Our target was a DUF4262 domain-containing protein from Arthrobacter.

Target sequence: MVEKTKLTIARYGWQLTMVEGGLFGPGFGYTAGLTERRHPELLVTGRDTQQTAGILHELVGIVLGRGHVLTAGMELPLHTREVYLAPLADPAPVLALAARIYRHRLRALQAVWVDDDGLLPWEQQVSDARAQPLYGAPPGPEP

Starting minibinder sequence: MSIEFLKENEDFFKKFFKVLMEYFDIVIFVKDGQELLVRLEEDENGRKYLVVTDEDDETGILYLD

Predicted complex (target, then binder):
Amino acid sequence: MVEKTKLTIARYGWQLTMVEGGLFGPGFGYTAGLTERRHPELLVTGRDTQQTAGILHELVGIVLGRGHVLTAGMELPLHTREVYLAPLADPAPVLALAARIYRHRLRALQAVWVDDDGLLPWEQQVSDARAQPLYGAPPGPEP
Amino acid sequence: MSIEFLKENEDFFKKFFKVLMEYFDIVIFVKDGQELLVRLEEDENGRKYLVVTDEDDETGILYLD
């Protein structure tokens, strides 16, 4: 699968990976190929297939189409939803295929989406961690 | 990929990929720890189908209609 993914990256600039949800958590999607441009890969959890693909497609358009750099702590008003970019300290277990390609070069940002009230998970008074599993670090406490 | 694996998961593949392949022609899909390369193709009659390739380069075909 690594070699097939490298061919897609060479031809299209990136590859979408969708991981099926199961009994222990919702599905998720992530990118491979942005590392070729010295950019973190992107991760979305807890959304349905269409929303996951839409968020990642829009973010990749910013990185590859416009040549912008997305960084940890950014908030972005995407057409689908506002997202916060949370850095992953340990991306390899989550972005498993991207980790096999990039190894020690792999960095990742989770695009953490706001709920229907416009709240990030750490802003909610009552949150369900299973609704949007967080692998990226939330912002630290403000001084 | 065996024909039996696709037949056992046919309804899932049809529902899942009908939505996703409106936006993408090629996706890696991970199911039960198996990595699958999924491509959208169209036959000469305009019928859309998936070409599903597993890690052993075995290929199966599934029509979406």
């Amino acid at each position: 699968m690594v070699e097939k993914t490298k061919l897609t990256i060479a031809r299209y600039g990136w590859q979408l990976t969708m991981v099926e949800g199961g009994l222990f958590g919702p599905g998720f999607g992530y990118t491979a190929g942005l590392t070729e441009r010295r950019h973190p890969e992107l991760l979305v959890t807890g959304r349905d297939t269409q929303q996951t693909a839409g968020i990642l497609h829009e973010l990749v358009g910013i990185v590859l189409g416009r040549g912008h750099v997305l960084t940890a702590g950014m908030e972005l008003p995407l057409h689908t939803r506002e997202v916060y970019l949370a850095p992953l300290a340990d991306p390899a277990p989550v972005l498993a295929l991207a980790a096999r390609i990039y190894r020690h070069r792999l960095r990742a940002l989770q695009a953490v989406w706001v709920d229907d009230d416009g709240l990030l998970p750490w802003e909610q008074q009552v949150s369900d961690a299973r609704a949007q599993p967080l692998y990226g670090a939330p912002p630290g406490p403000e001084p | 990929m065996s024909i039996e694996f696709l037949k056992e998961n046919e309804d899932f593949f049809k529902k899942f990929f009908k939505v996703l392949m409106e936006y993408f022609d090629i996706v890696i899909f991970v199911k039960d720890g198996q990595e699958l390369l999924v491509r959208l193709e169209e036959d000469e009659n305009g019928r859309k189908y998936l070409v599903v390739t597993d890690e052993d380069d075995e290929t199966g075909i599934l029509y979406l209609d």

Every structure and outcome here was predicted by computer, and none was measured.

We began with Y23F/V27A/L36Y in the binder. Loop residue Y23 hydrogen-bonded to target Q50, first-strand V27 lay against target L16 and M18, and second-strand L36 grazed target M1. Predicted binding hardly moved, so the starting design remained the parent sequence. F23 moved onto target A53, G54 and H57, binder E22 took over the bond to Q50, and A27 lost target M18. Gains and losses may have cancelled.

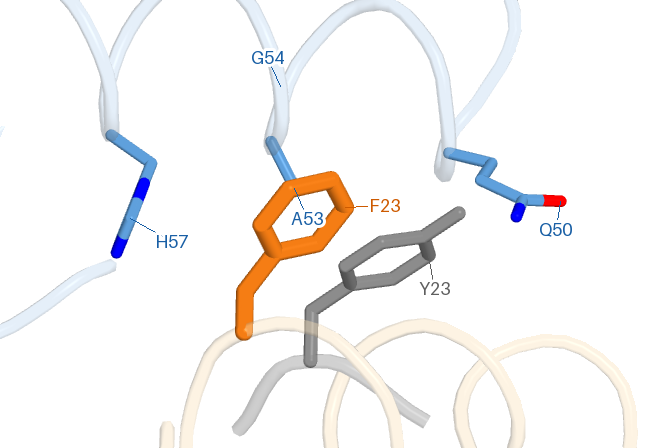
Y23F near target Q50, A53, G54 and H57, with the old side chain gray, the new one orange and the target blue. Dashes in these pictures mark polar contacts in a single prediction; a bond that most other predictions lack is treated as absent in the text.

Round two tried D32P/L37W. Loop residue D32 sat near the like charge of target E20, and second-strand L37 touched target M1 and K4. The pair was predicted to weaken binding severely and was dropped. No reliable pose emerged, so the contacts could not tell us whether proline's rigidity or tryptophan's bulk was responsible.

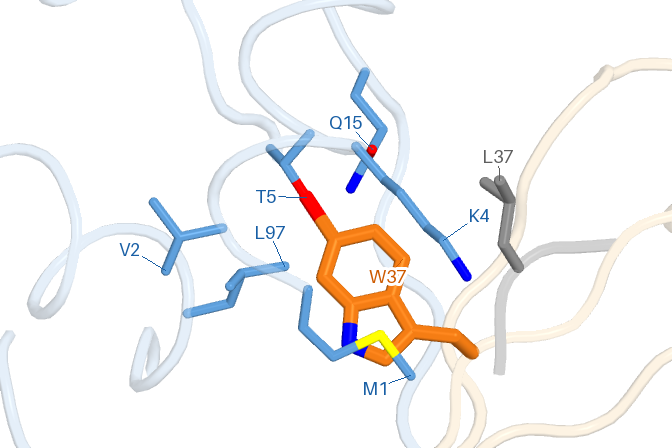
L37W near target M1, K4, Q15 and L97.

Next came F24P/I26P/I28V. In the loop, F24 touched target W14, L16, A53 and H57, and I26 made a backbone hydrogen bond to target Q15. Strand residue I28 paired its backbone with target L16 and M18 while nestling among target M1, Q15, T17 and L97. This variant outperformed the start in silico and became the parent sequence. P24 had no lasting contact, P26 met target Y12, and V28 kept all of isoleucine's partners. The prolines may have stiffened the approach to the strand, though no replacement was tested alone.

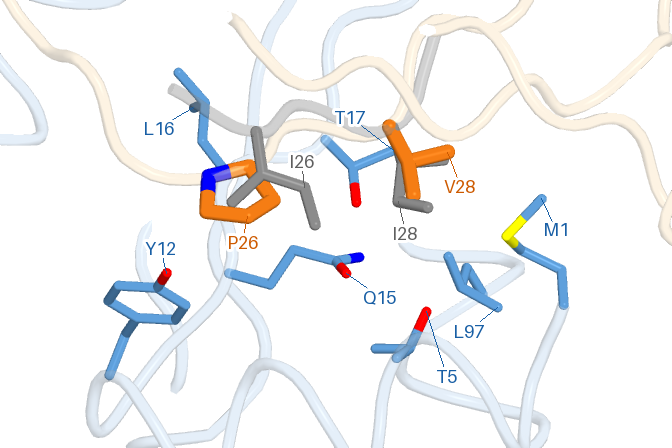
I28V and I26P near target M1, Y12, Q15, T17 and L97.

Round four made D25Q, at a loop residue resting on target Y12. Predicted binding was essentially unchanged, and the parent sequence stayed. Glutamine additionally reached target W14 and H57 and hydrogen-bonded to the W14 backbone, but those extra contacts brought no clear benefit.

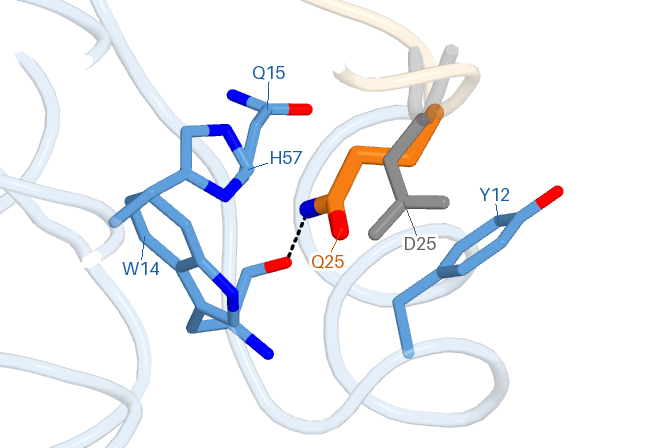
D25Q near target Y12, W14 and H57.

Then came V19D/F29R/V30T. The binder's helical V19 lay against target T49, Q50 and A53, F29 touched target M18, and V30 paired its backbone with target M18 and E20. The variant underperformed badly in silico and was discarded. The pose shifted, with R29 taking over the backbone pairing and D19 touching only target Q50. New charges at hydrophobic positions may have helped push the strand out of register.

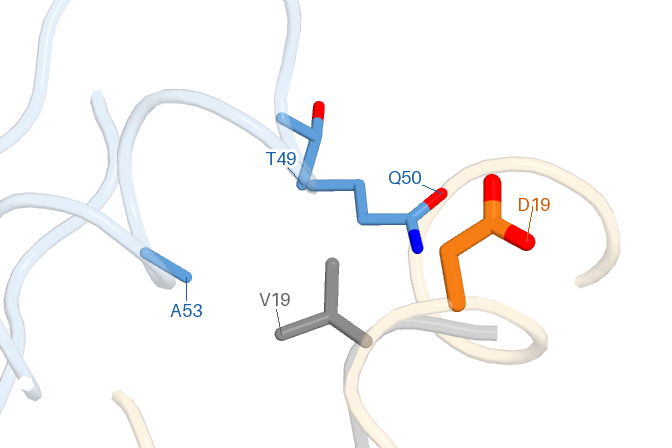
V19D near target T49, Q50 and A53.

In round six, K18L/V28A/F29Y changed a helix lysine grazing target Q50, the valine among target M1, Q15, T17 and L97, and the phenylalanine on target M18. The set was predicted to diminish binding and was not kept. Y29 hydrogen-bonded to target E20, while A28 held its backbone bonds but packed only against target T17. Alanine probably left that pocket underfilled.

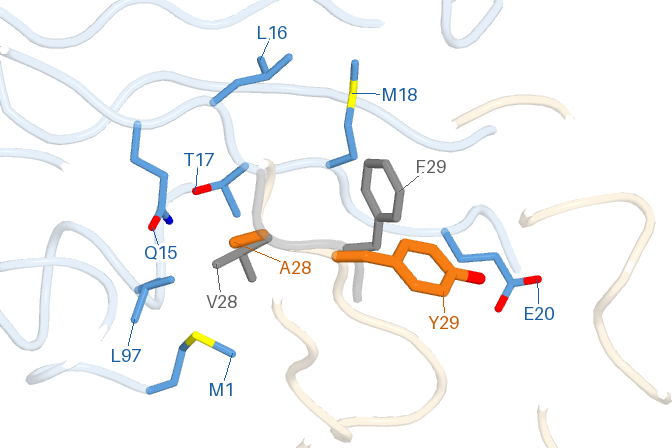
V28A and F29Y near target M1, Q15, T17, M18, E20 and L97.

F16L followed, at a helix position contacting target M18 and T49. This single replacement was predicted to strengthen binding and entered the parent sequence. Leucine only brushed those residues, while binder K15 gained target T49 and binder F29 moved from target M18 to E20. Perhaps the smaller side chain let its neighbours settle, though the contacts gave no clear explanation.

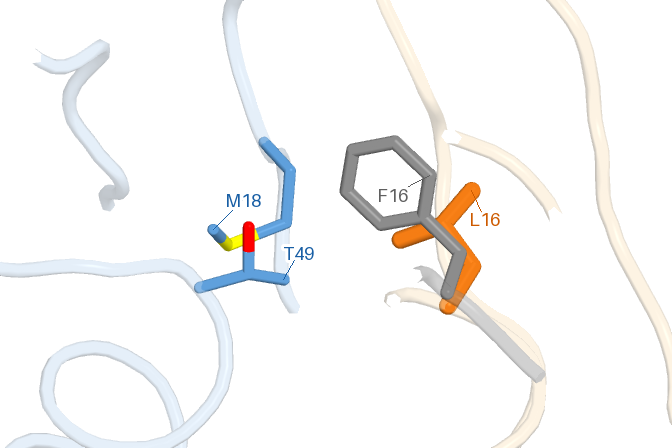
F16L near target M18 and T49.

Round eight tested V28Y, in the pocket lined by target M1, Q15, T17 and L97. It was predicted to weaken binding sharply, so valine stayed. Tyrosine kept the same partners, but binder K15, V19 and P26 lost target T49, A53 and T8, respectively. The large ring probably fitted only by disturbing the rest of the interface.

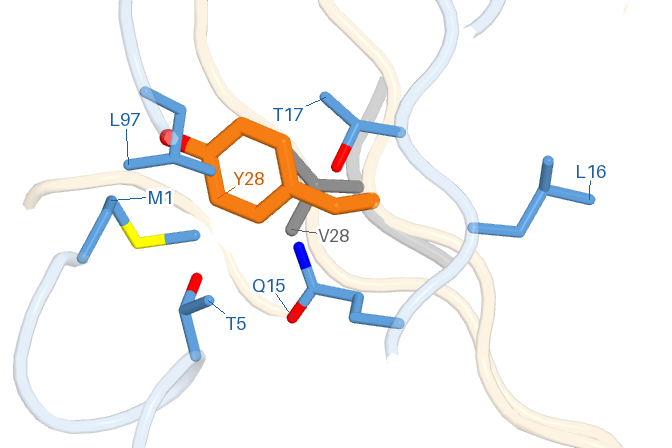
V28Y near target M1, Q15, T17 and L97.

What about K15S/P26F? K15 leaned on target T49, and P26 on target T8 and Y12. In silico, this pair underperformed by a wide margin and was set aside. S15 scarcely reached T49, and although F26 kept proline's partners, binder D25 lost target Y12. A looser loop, the shorter helix side chain, or both could have been responsible.

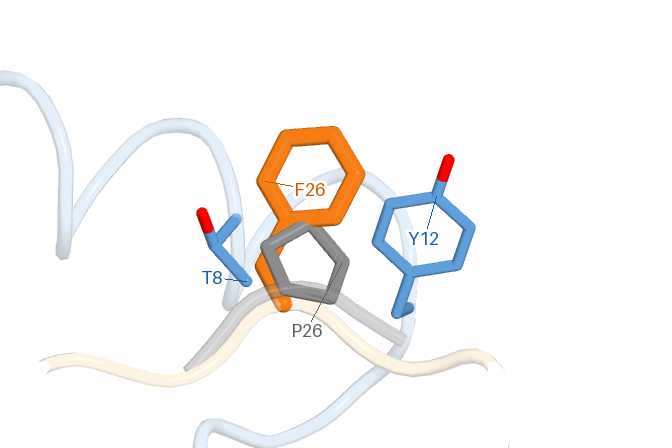
P26F near target T8 and Y12.

Round ten brought K18Y/Y23M. K18 skimmed target Q50, while Y23 by now lay across target A53, G54 and H57. The replacements were predicted to diminish binding, and neither was retained. M23 missed G54, Y18 stayed peripheral, and binder V19 and E22 lost their hydrogen bonds to target Q50. A flat ring may have covered the helix surface at glycine better than methionine could.

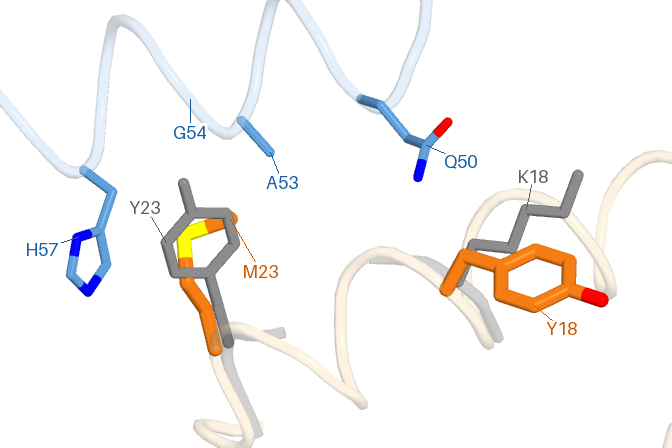
Y23M and K18Y near target Q50, A53, G54 and H57.

We then came to D25Q/V27L, where D25 touched target Y12 and V27 touched target L16. Together they were predicted to boost binding, and both joined the parent sequence. Q25 again added target W14 and H57 and the bond to the W14 backbone, while L27 stayed on target L16. Since D25Q alone had been neutral in an earlier background, leucine's larger hydrophobic surface may have helped, alone or together with glutamine.

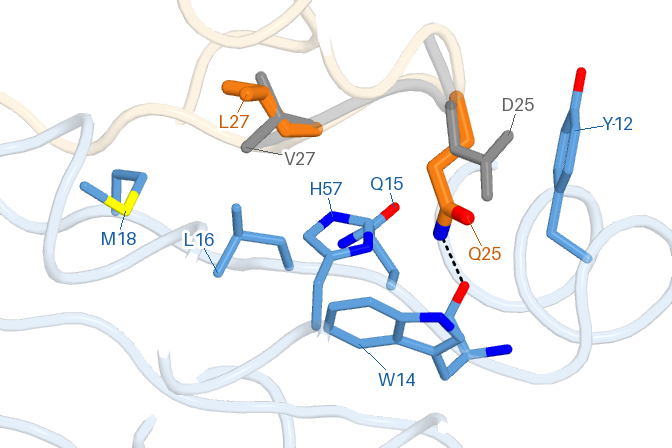
D25Q and V27L near target Y12, W14, L16 and H57.

Round twelve, K18R/L27E, altered the lysine at the edge of target Q50 and the leucine on target L16. It underperformed the parent sequence in silico and went no further. Both new residues kept those partners, but binder K15 lost target T49, and Q25 no longer packed against target W14. A carboxylate was probably a poor match for the target's hydrophobic leucine.

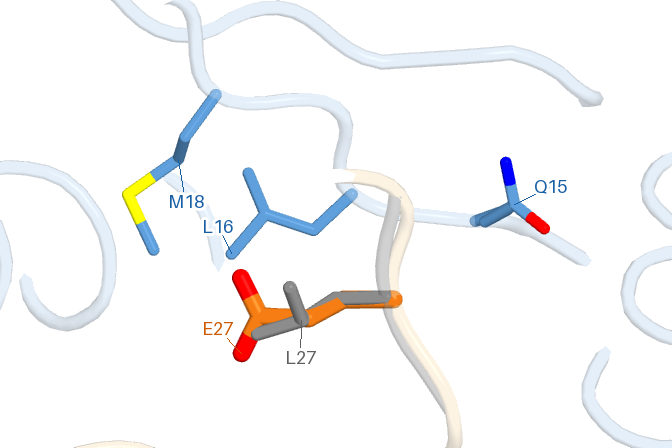
L27E near target Q15, L16 and M18.

L36Y then appeared alone, at a residue that just brushed target M1. The variant matched the parent sequence in silico and was not adopted. Tyrosine made equally little contact, suggesting that this position contributed little to the interface.

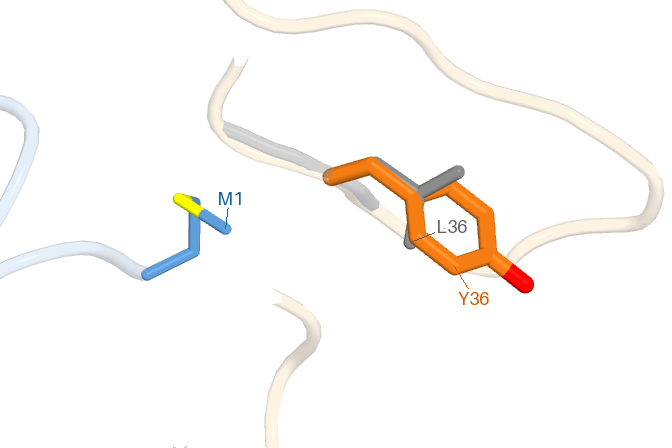
L36Y near target M1.

Round fourteen combined Q25N/F29L/E42R. Q25 engaged target Y12, W14 and H57, F29 touched target E20, and second-strand E42 had no stable partner. Predicted binding held level, leaving the parent sequence in place. N25 kept only Y12, L29 grazed target M18, and R42 stayed unengaged. The lost contacts seemed dispensable, at least in this combination.

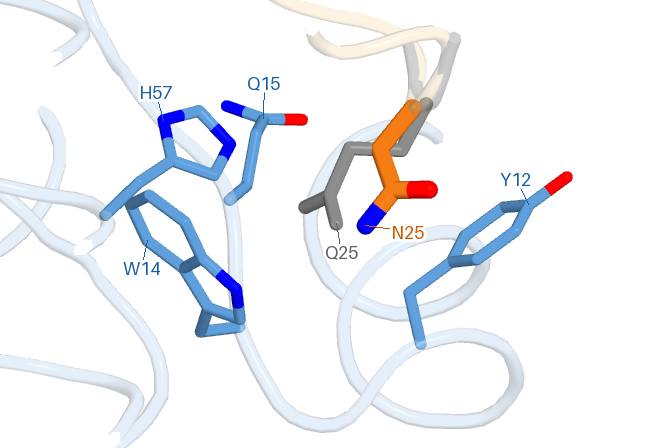
Q25N near target Y12, W14 and H57.

With E22F/L27I/V28I, the changes fell on a helix glutamate bonded to target Q50, the leucine on target L16, and the pocket valine. There was no appreciable change in silico, and nothing was carried forward. F22 lost steady contact, I27 added target M18, and I28 kept valine's partners. The strand apparently tolerated isoleucine, although its gains could have masked a loss at the helix.

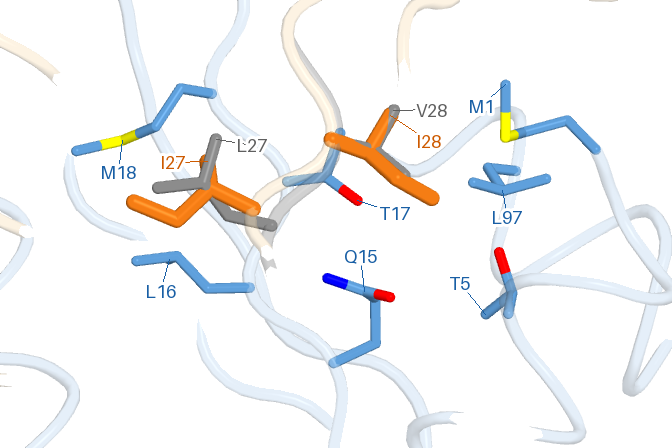
V28I and L27I near target M1, L16, T17, M18 and L97.

Round sixteen was Q34K, at a second-strand position without a steady target partner. It proved neutral for predicted binding, so glutamine remained. Lysine found no partner either, presumably leaving its charge too distant to matter.

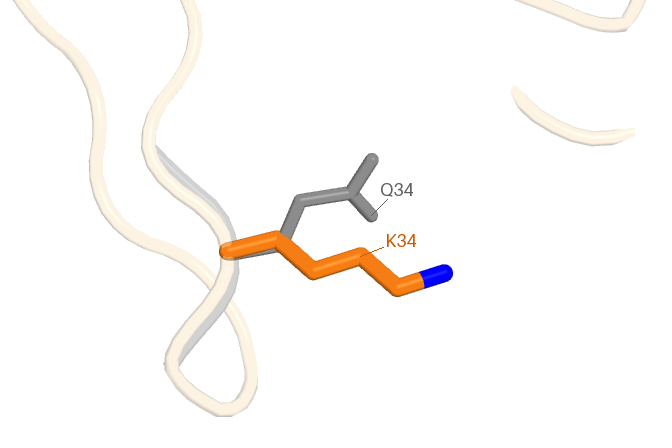
Q34K, with no target residue close enough to be drawn.

Next was V19A/Q25E/V28L. Binder V19 covered target T49, Q50 and A53, Q25 reached target Y12, W14 and H57, and V28 filled its pocket. This combination was predicted to weaken binding and was rejected. A19 retained only a backbone bond to target Q50, E25 kept only Y12, and L28 lost target Q15. Thinner packing at any of these sites could have contributed.

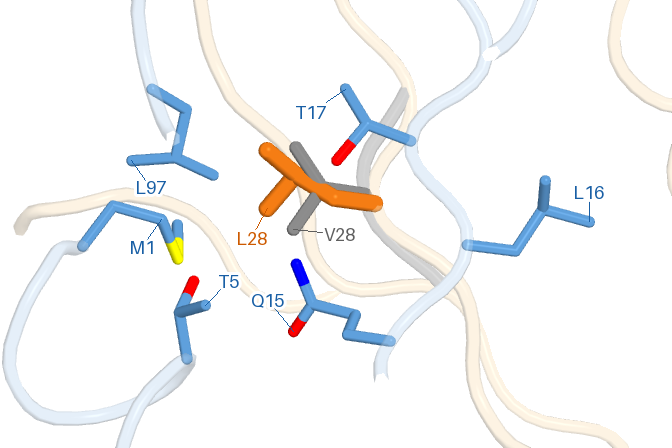
V28L near target M1, Q15, T17 and L97.

Round eighteen tried L36Y/L37F/N45K. L36 grazed target M1, L37 rested on target M1 and K4, and loop residue N45 had no lasting contact. The variant performed on a par with the parent sequence in silico and did not displace it. Each new residue behaved much like the old, suggesting room for a phenyl ring at position 37 but no advantage.

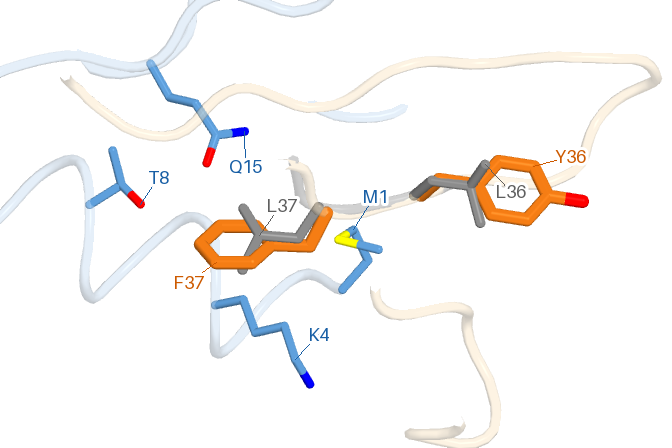
L37F and L36Y near target M1, K4, T8 and Q15.

The best design was therefore the one from round eleven. It carried F16L/F24P/D25Q/I26P/V27L/I28V and far outperformed the start in silico, with a confidently predicted interface.

Final sequence: MSIEFLKENEDFFKKLFKVLMEYPQPLVFVKDGQELLVRLEEDENGRKYLVVTDEDDETGILYLD

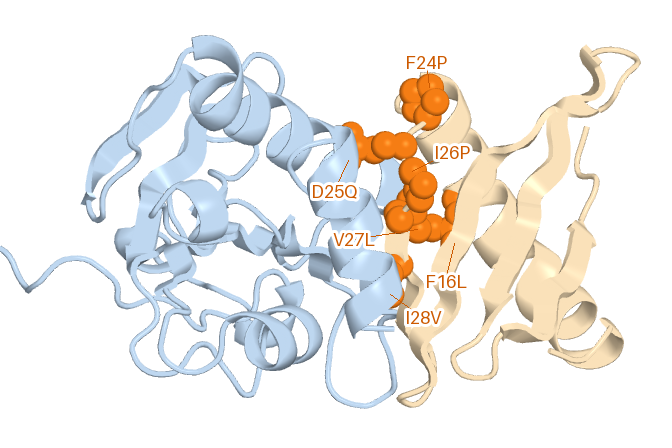
The final complex, with the target pale blue, the binder pale orange and side chains that differ from the start as orange spheres.

So what did this target want? The predictions favored a binder strand pairing with target L16, M18 and E20 through the backbones of positions 28 and 30. Position 28 suited a compact, beta-branched residue, valine or isoleucine, and position 27 a hydrophobic one against target L16. In the loop, they favored prolines at 24 and 26, an aromatic ring at 23 over target A53, G54 and H57, and glutamine at 25, at least alongside L27. On the helix, they preferred leucine to phenylalanine at 16, with binder K15 and V19 retained against target T49. Around this core, binder K31, E35 and D57 kept salt bridges to target E20, R100 and K4, although these were never varied.

The clearest thing to avoid was a bulky ring at 28. With less certainty, because the replacements came in groups, the predictions also disfavored alanine or leucine at 28, charges at 19, 27 or 29, serine at 15 with phenylalanine at 26, and proline at 32 with tryptophan at 37.